# Minibinder variants against a CsbD family protein

The target, a CsbD family protein from Actinomycetota: MGDDKSGPEEAVKGAVEGVKGKAKEVGGAVLGRDDLSREGQAQQDKADAQRDAGKKEAEAESARAGADAAEERQKKNQ

The starting binder: SMVDVDLVELVETLRSIVREIRRQRLSRAAHARFMRHLRAIKAEVDKIGSPAARRASRLIAGLIEELSQ

Folding the sequences together gives this model.
């Protein structure tokens, strides 16, 4: 069951912020309000960055499990 | 939770926009465009899958119905 079990996961937070930004951008465009559209665009850009960071961390964790040996050896020498 | 607060704010933002749309009497094309985006927003909320997201989805569906008349 997809519950909100974890606290503020970056991917989930990014998705909600992205949707909020999209709502503002679309509402601003439809209502002819540049201020709301600019706010929505900025919020979408922030949400995209959050989503990309969360996605890259999840991908890095998964994909790096096997390929992370070299970096792990470097960190062990520190 | 912070996600719950964000979803409440989303719904309030959409409600505010809908109220303004009803005041301004958009053209049919603009109204249809907003309806498409509102449905897309609901679909994105549905992907979240939490109880709060399902509640938000139902509230958004109500807004869609209001605008559909």

All structures and binding outcomes here come from computation, not measurement.

## Methionine 2 to phenylalanine

Is a binder with Phe2 predicted to bind worse than the starting design? No, it is about equivalent, and the starting design stays. Both side chains only graze target Lys13, so the ring probably has little surface to cover.

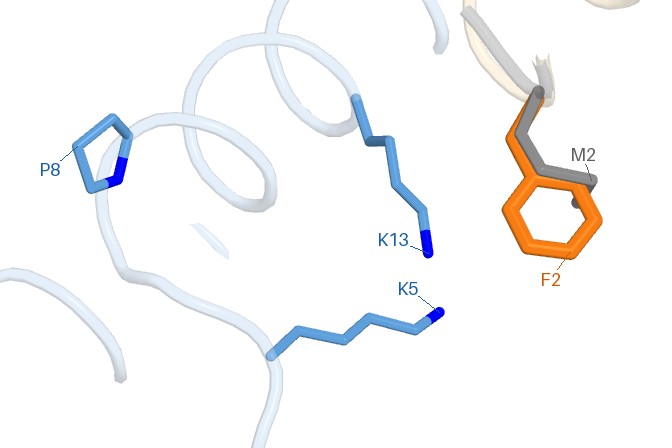
Binder methionine 2 (gray) to phenylalanine (orange), with target Lys5, Pro8 and Lys13 (blue). Throughout, dashed lines are the polar contacts of just the one model drawn; some don't hold up in repeat predictions, and the text doesn't count them.

## Leucine 10 to tyrosine

Does Tyr10 reduce the binder's predicted hold on the target? Yes, the hold is reduced, so leucine stays. Leu10, on the binder's first helix, rests against target Val19 and Lys20. The variant cannot be placed reliably on the target, perhaps because the bulky, polar-tipped ring does not fit there.

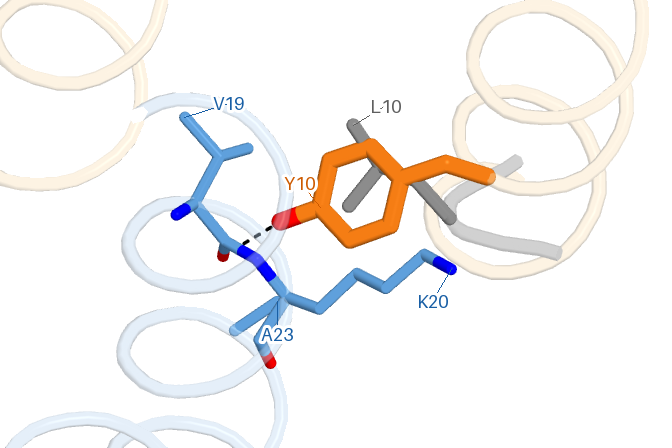
Leucine 10 to tyrosine, with target Val19, Lys20 and Ala23.

## Aspartate 6 to alanine

Does Ala6 improve the binder's predicted affinity? Yes, greatly, making this the best design so far. On the first helix, Asp6 touches target Val16 and forms a salt bridge with target Lys20, but also lies near the negative target Glu17. Alanine keeps only the Val16 contact. Binder Leu10 now reaches that valine too, while binder Phe34 loses target Val30. Less repulsion and a nonpolar neighbor for the valine likely outweigh the lost bridge.

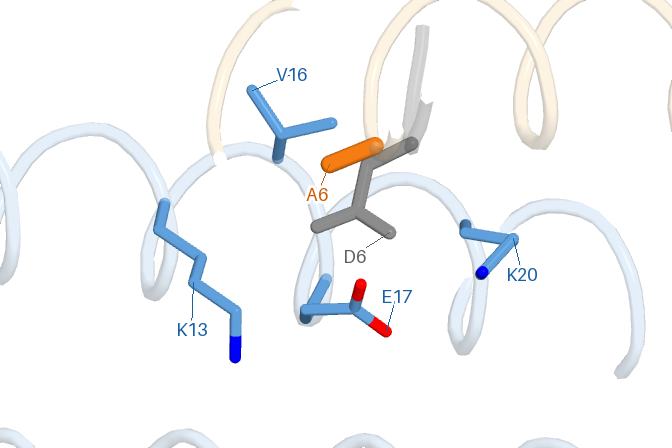
Aspartate 6 to alanine, with target Val16, Glu17 and Lys20.

## Isoleucine 17 to valine, isoleucine 21 to methionine, alanine 30 to tyrosine

Do these changes improve or worsen predicted binding? They worsen it sharply and are dropped. Beforehand, binder Ile17 lies over target Gly27, binder Ile21 meets target Val30 and Leu31, and binder Ala30 brushes that same valine. The variant has no dependable bound arrangement. Disturbed packing on this nonpolar patch is plausible, but no single change can be blamed.

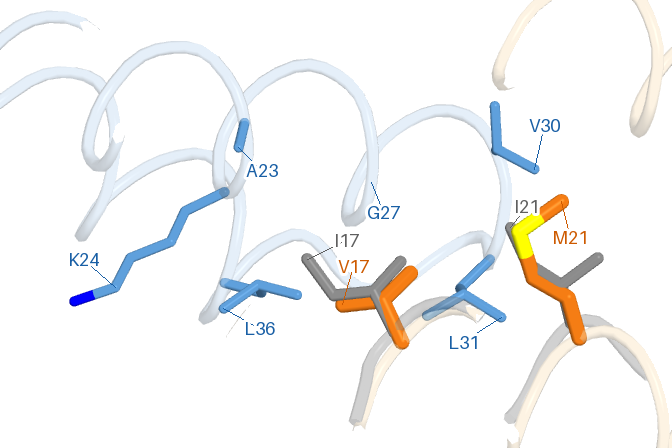
Isoleucine 17 to valine and isoleucine 21 to methionine, overlaid on the earlier design's pose, with target Gly27, Val30 and Leu31.

## Glutamate 20 to aspartate

Is Asp20 expected to make the binder stickier? No, predicted binding is about unchanged, so glutamate stays. Either acid touches target Leu31 from the first helix. Aspartate adds a salt bridge to target Arg33, and binder Gln24 gains a hydrogen bond to the backbone of target Leu31. These links may earn little because water competes for them.

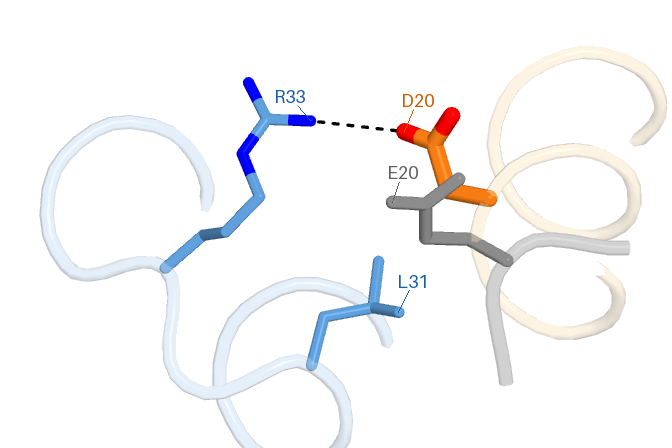
Glutamate 20 to aspartate, with target Leu31 and Arg33.

## Leucine 26 to lysine, alanine 30 to aspartate, isoleucine 41 to serine

Is this variant predicted to bind worse than the best design so far? No, it is better, and all three changes carry forward. In the binder's loop, Lys26 keeps leucine's contacts with target Val30 and Leu31, presumably through its long carbon stem. On the second helix, Asp30 meets target Val30 more fully than alanine does. Ser41 only skims target Val19, giving up isoleucine's packing there and on target Ala23, which binder Ile17 now reaches. This trial cannot show which change helps.

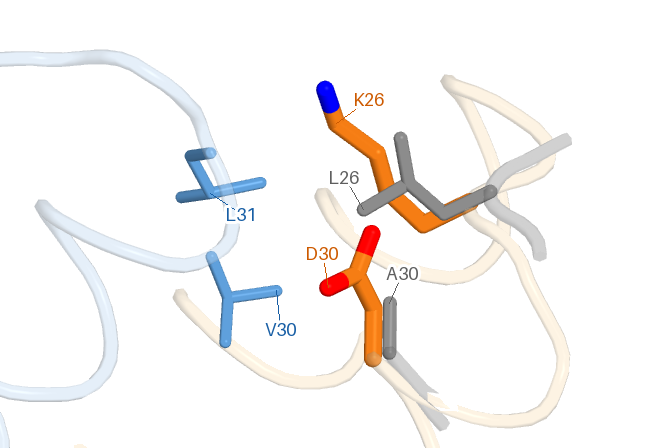
Leucine 26 to lysine and alanine 30 to aspartate, with target Val30 and Leu31.

## Leucine 10 to isoleucine, glutamate 20 to aspartate, glutamate 44 to asparagine

Do these changes loosen the modelled hold? Yes, it weakens, and none is kept. Each position retains its target partners: Val16, Val19 and Lys20 for position 10, Leu31 for 20, and Val19 for 44. However, binder Leu7 loses target Val16, and binder Ile17 loses target Ala23. Asp20 alone is neutral in an earlier design, so suspicion falls on the other two changes, perhaps on isoleucine's branching close to the backbone.

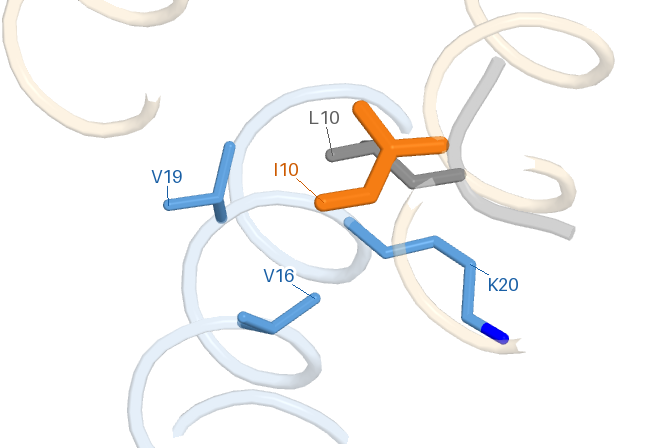
Leucine 10 to isoleucine, with target Val16, Val19 and Lys20.

## Valine 3 to asparagine, threonine 13 to glutamine, glutamate 20 to lysine

Do these first-helix changes improve computed affinity? No, it drops steeply, and they are set aside. Binder Asn3 gains a hydrogen bond to the backbone of target Glu9 but loses valine's contact with target Lys13. Binder Gln13 trades packing against target Lys20 for a hydrogen bond to its backbone. The binder's new lysine still touches target Leu31 but brings positive charge near target Arg33. Lost packing and repulsion could both contribute.

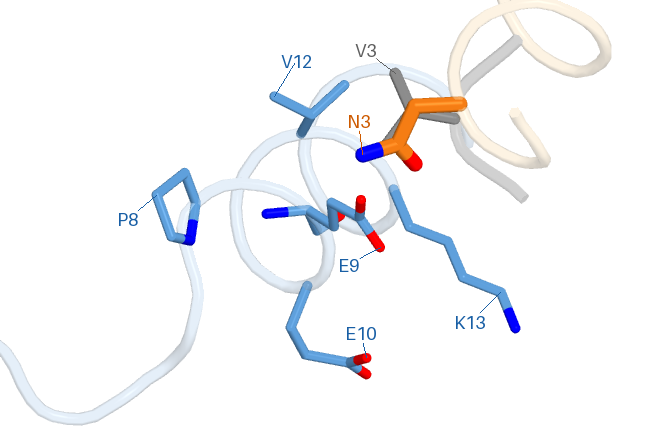
Valine 3 to asparagine, with target Glu9, Val12 and Lys13.

## Methionine 2 to glutamine

Does Gln2 in the binder improve or worsen predicted binding? Neither; it looks neutral, and methionine stays. Both lean on target Lys13, suggesting that a flexible side chain of similar length serves here even when polar.

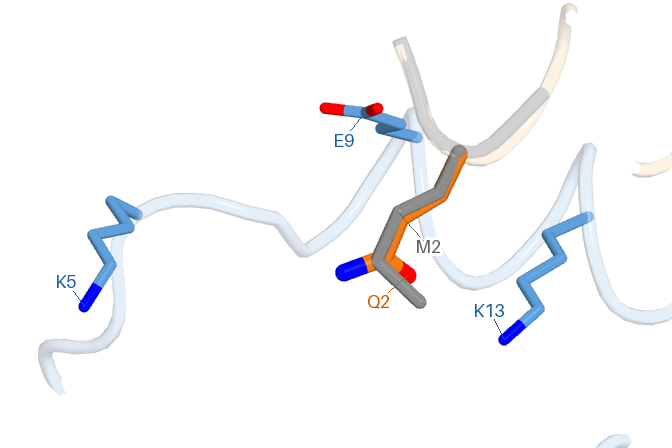
Methionine 2 to glutamine, with target Lys5, Glu9 and Lys13.

## Aspartate 30 to serine

Is Ser30 likely to make the binder stickier? No, the prediction hardly moves, so aspartate remains. The smaller serine only brushes target Val30, and binder Lys26 loses its contact with that valine. Neither those contacts nor the charge at position 30 seems essential.

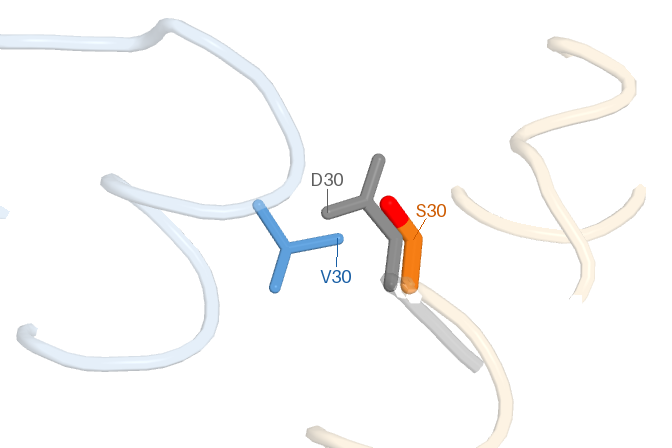
Aspartate 30 to serine, with target Val30.

## Leucine 10 to glutamate, lysine 26 to valine, histidine 37 to isoleucine

Is this variant's predicted binding worse than that of the best design so far? Yes, it is worse, and the changes are dropped. Binder Glu10 loses target Lys20 and sets a charge against target Val16 and Val19, which is probably costly. Binder Val26 falls short of target Leu31. On the second helix, Ile37 gains target Val26 but lacks histidine's hydrogen bond to the backbone of target Ala23, and binder Phe34 loses target Val26. The separate effects are unresolved.

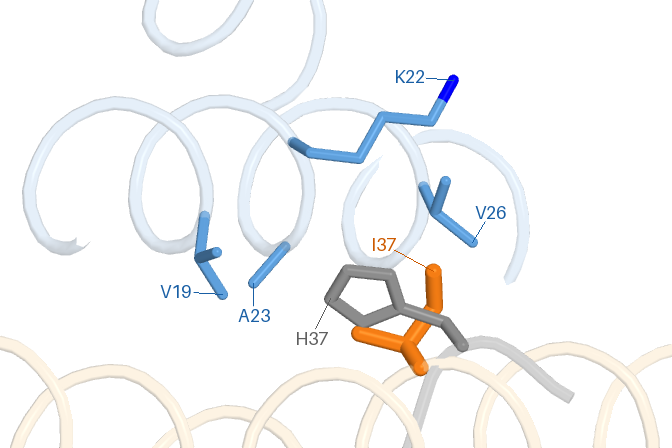
Histidine 37 to isoleucine, with target Lys22, Ala23 and Val26.

## Methionine 2 to valine, alanine 6 to phenylalanine, isoleucine 17 to valine

Do these changes weaken the predicted grip? Yes, it slackens, so none carries forward. Binder Val2 still meets target Lys13, and binder Phe6 spreads beyond target Val16 to Lys13 and Glu17. Binder Val17, however, only grazes target Ala23 and Gly27, where isoleucine sits snugly. Those tiny residues may need a longer partner, though the other changes could also be responsible.

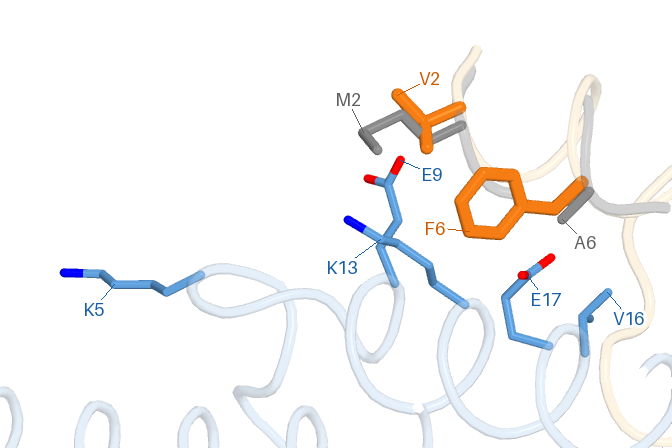
Alanine 6 to phenylalanine and methionine 2 to valine, with target Lys13, Val16 and Glu17.

## Methionine 35 to lysine

Does Lys35 raise the binder's computed affinity? No, it stays about steady, and methionine is retained. Neither side chain makes lasting contact with the target from this second-helix position, which likely explains the indifference.

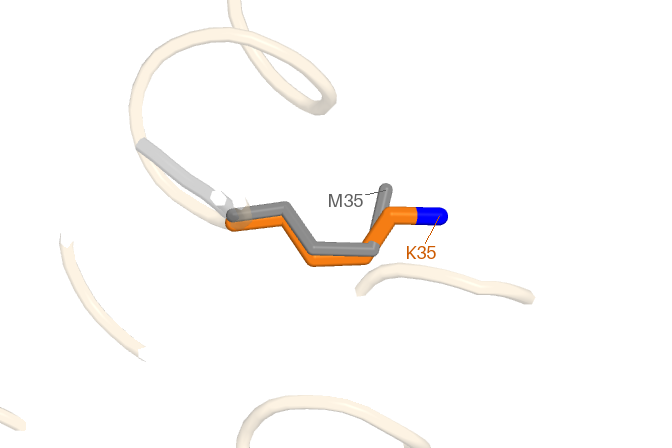
Methionine 35 to lysine, with no target residue near enough to draw.

## Glutamate 9 to glutamine

Does Gln9 on the binder's first helix help or hurt predicted binding? Neither appreciably, so glutamate stays. Binder Glu9 forms a salt bridge with target Lys20 while lying near the like-charged target Glu17. Glutamine hydrogen-bonds to the same lysine instead. Weaker attraction and relieved repulsion may roughly cancel.

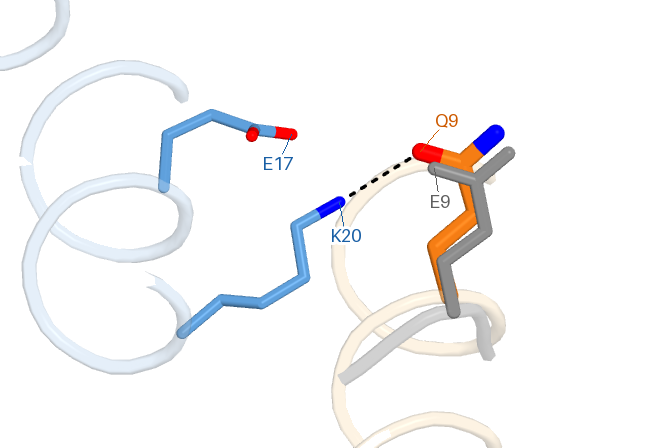
Glutamate 9 to glutamine, with target Glu17 and Lys20.

## Leucine 14 to glutamate

Is Glu14 expected to make the binder stickier? Yes, it is predicted to be stickier and becomes the best design so far. On the first helix, leucine just brushes target Ala23, while glutamate lightly touches both that residue and target Val19. Binder His37 also loses its hydrogen bond to the target backbone. These contacts do not explain the gain.

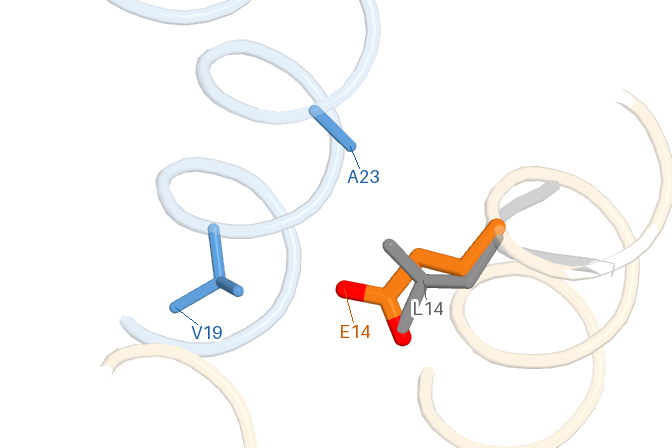
Leucine 14 to glutamate, with target Val19 and Ala23.

## Arginine 33 to tryptophan, phenylalanine 34 to threonine, histidine 37 to leucine

Is this variant predicted to bind worse than the best design so far? Yes, far worse, and it is discarded. The original second-helix residues cover a continuous patch: Arg33 meets target Val26 and Val30, Phe34 covers target Ala23, Val26 and Gly27, and His37 touches target Lys22 and Ala23. The variant yields no trustworthy placement. Losing a broad ring over small target residues may matter, but that change is not tested alone.

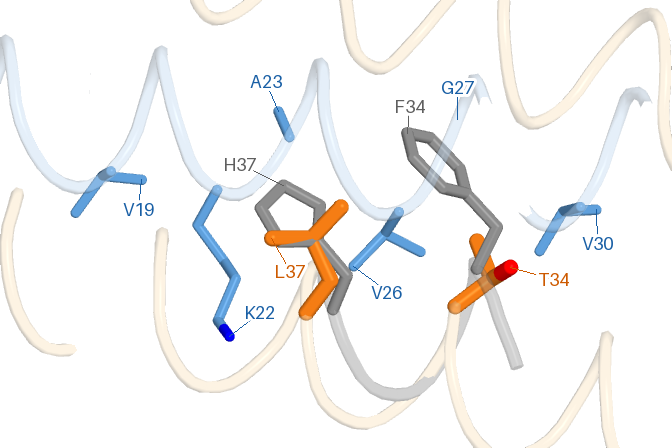
Histidine 37 to leucine and phenylalanine 34 to threonine, with target Lys22, Ala23, Val26 and Gly27.

## The resulting design

The best design overall: SMVDVALVELVETERSIVREIRRQRKSRADHARFMRHLRASKAEVDKIGSPAARRASRLIAGLIEELSQ

It is predicted to bind far better than the start, and carries aspartate 6 to alanine, leucine 14 to glutamate, leucine 26 to lysine, alanine 30 to aspartate and isoleucine 41 to serine.

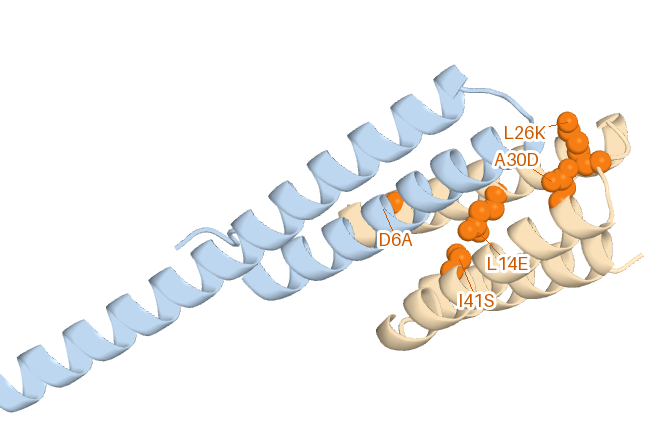
The whole final complex, with the target pale blue, the binder pale orange and side chains that differ from the start as orange spheres.

## What this target wants from a binder

The predictions favor close, largely nonpolar packing along the target's helical face from Val12 to Leu31. The clearest single-change evidence supports small, uncharged Ala6 against target Val16, and Leu10 against target Val16, Val19 and Lys20. Binder Glu14 is also favored, for reasons that remain unclear.

Grouped changes suggest, less firmly, keeping nonpolar Val3, Ile17 and Ile21 on the binder's first helix, and long Arg33 and the rings of Phe34 and His37 on its second. Ile17 and Phe34 appear to supply the reach needed over target Ala23 and Gly27. Binder Lys26, Asp30 and Ser41 are favored as a set, while positions 2, 9 and 35 tolerate the single changes tried.

The predictions argue against aspartate at binder position 6 and tyrosine at 10. More tentatively, they disfavor a charge at 10, a shorter side chain at 17, a positive charge at 20 near target Arg33, and giving up packing for extra hydrogen bonds.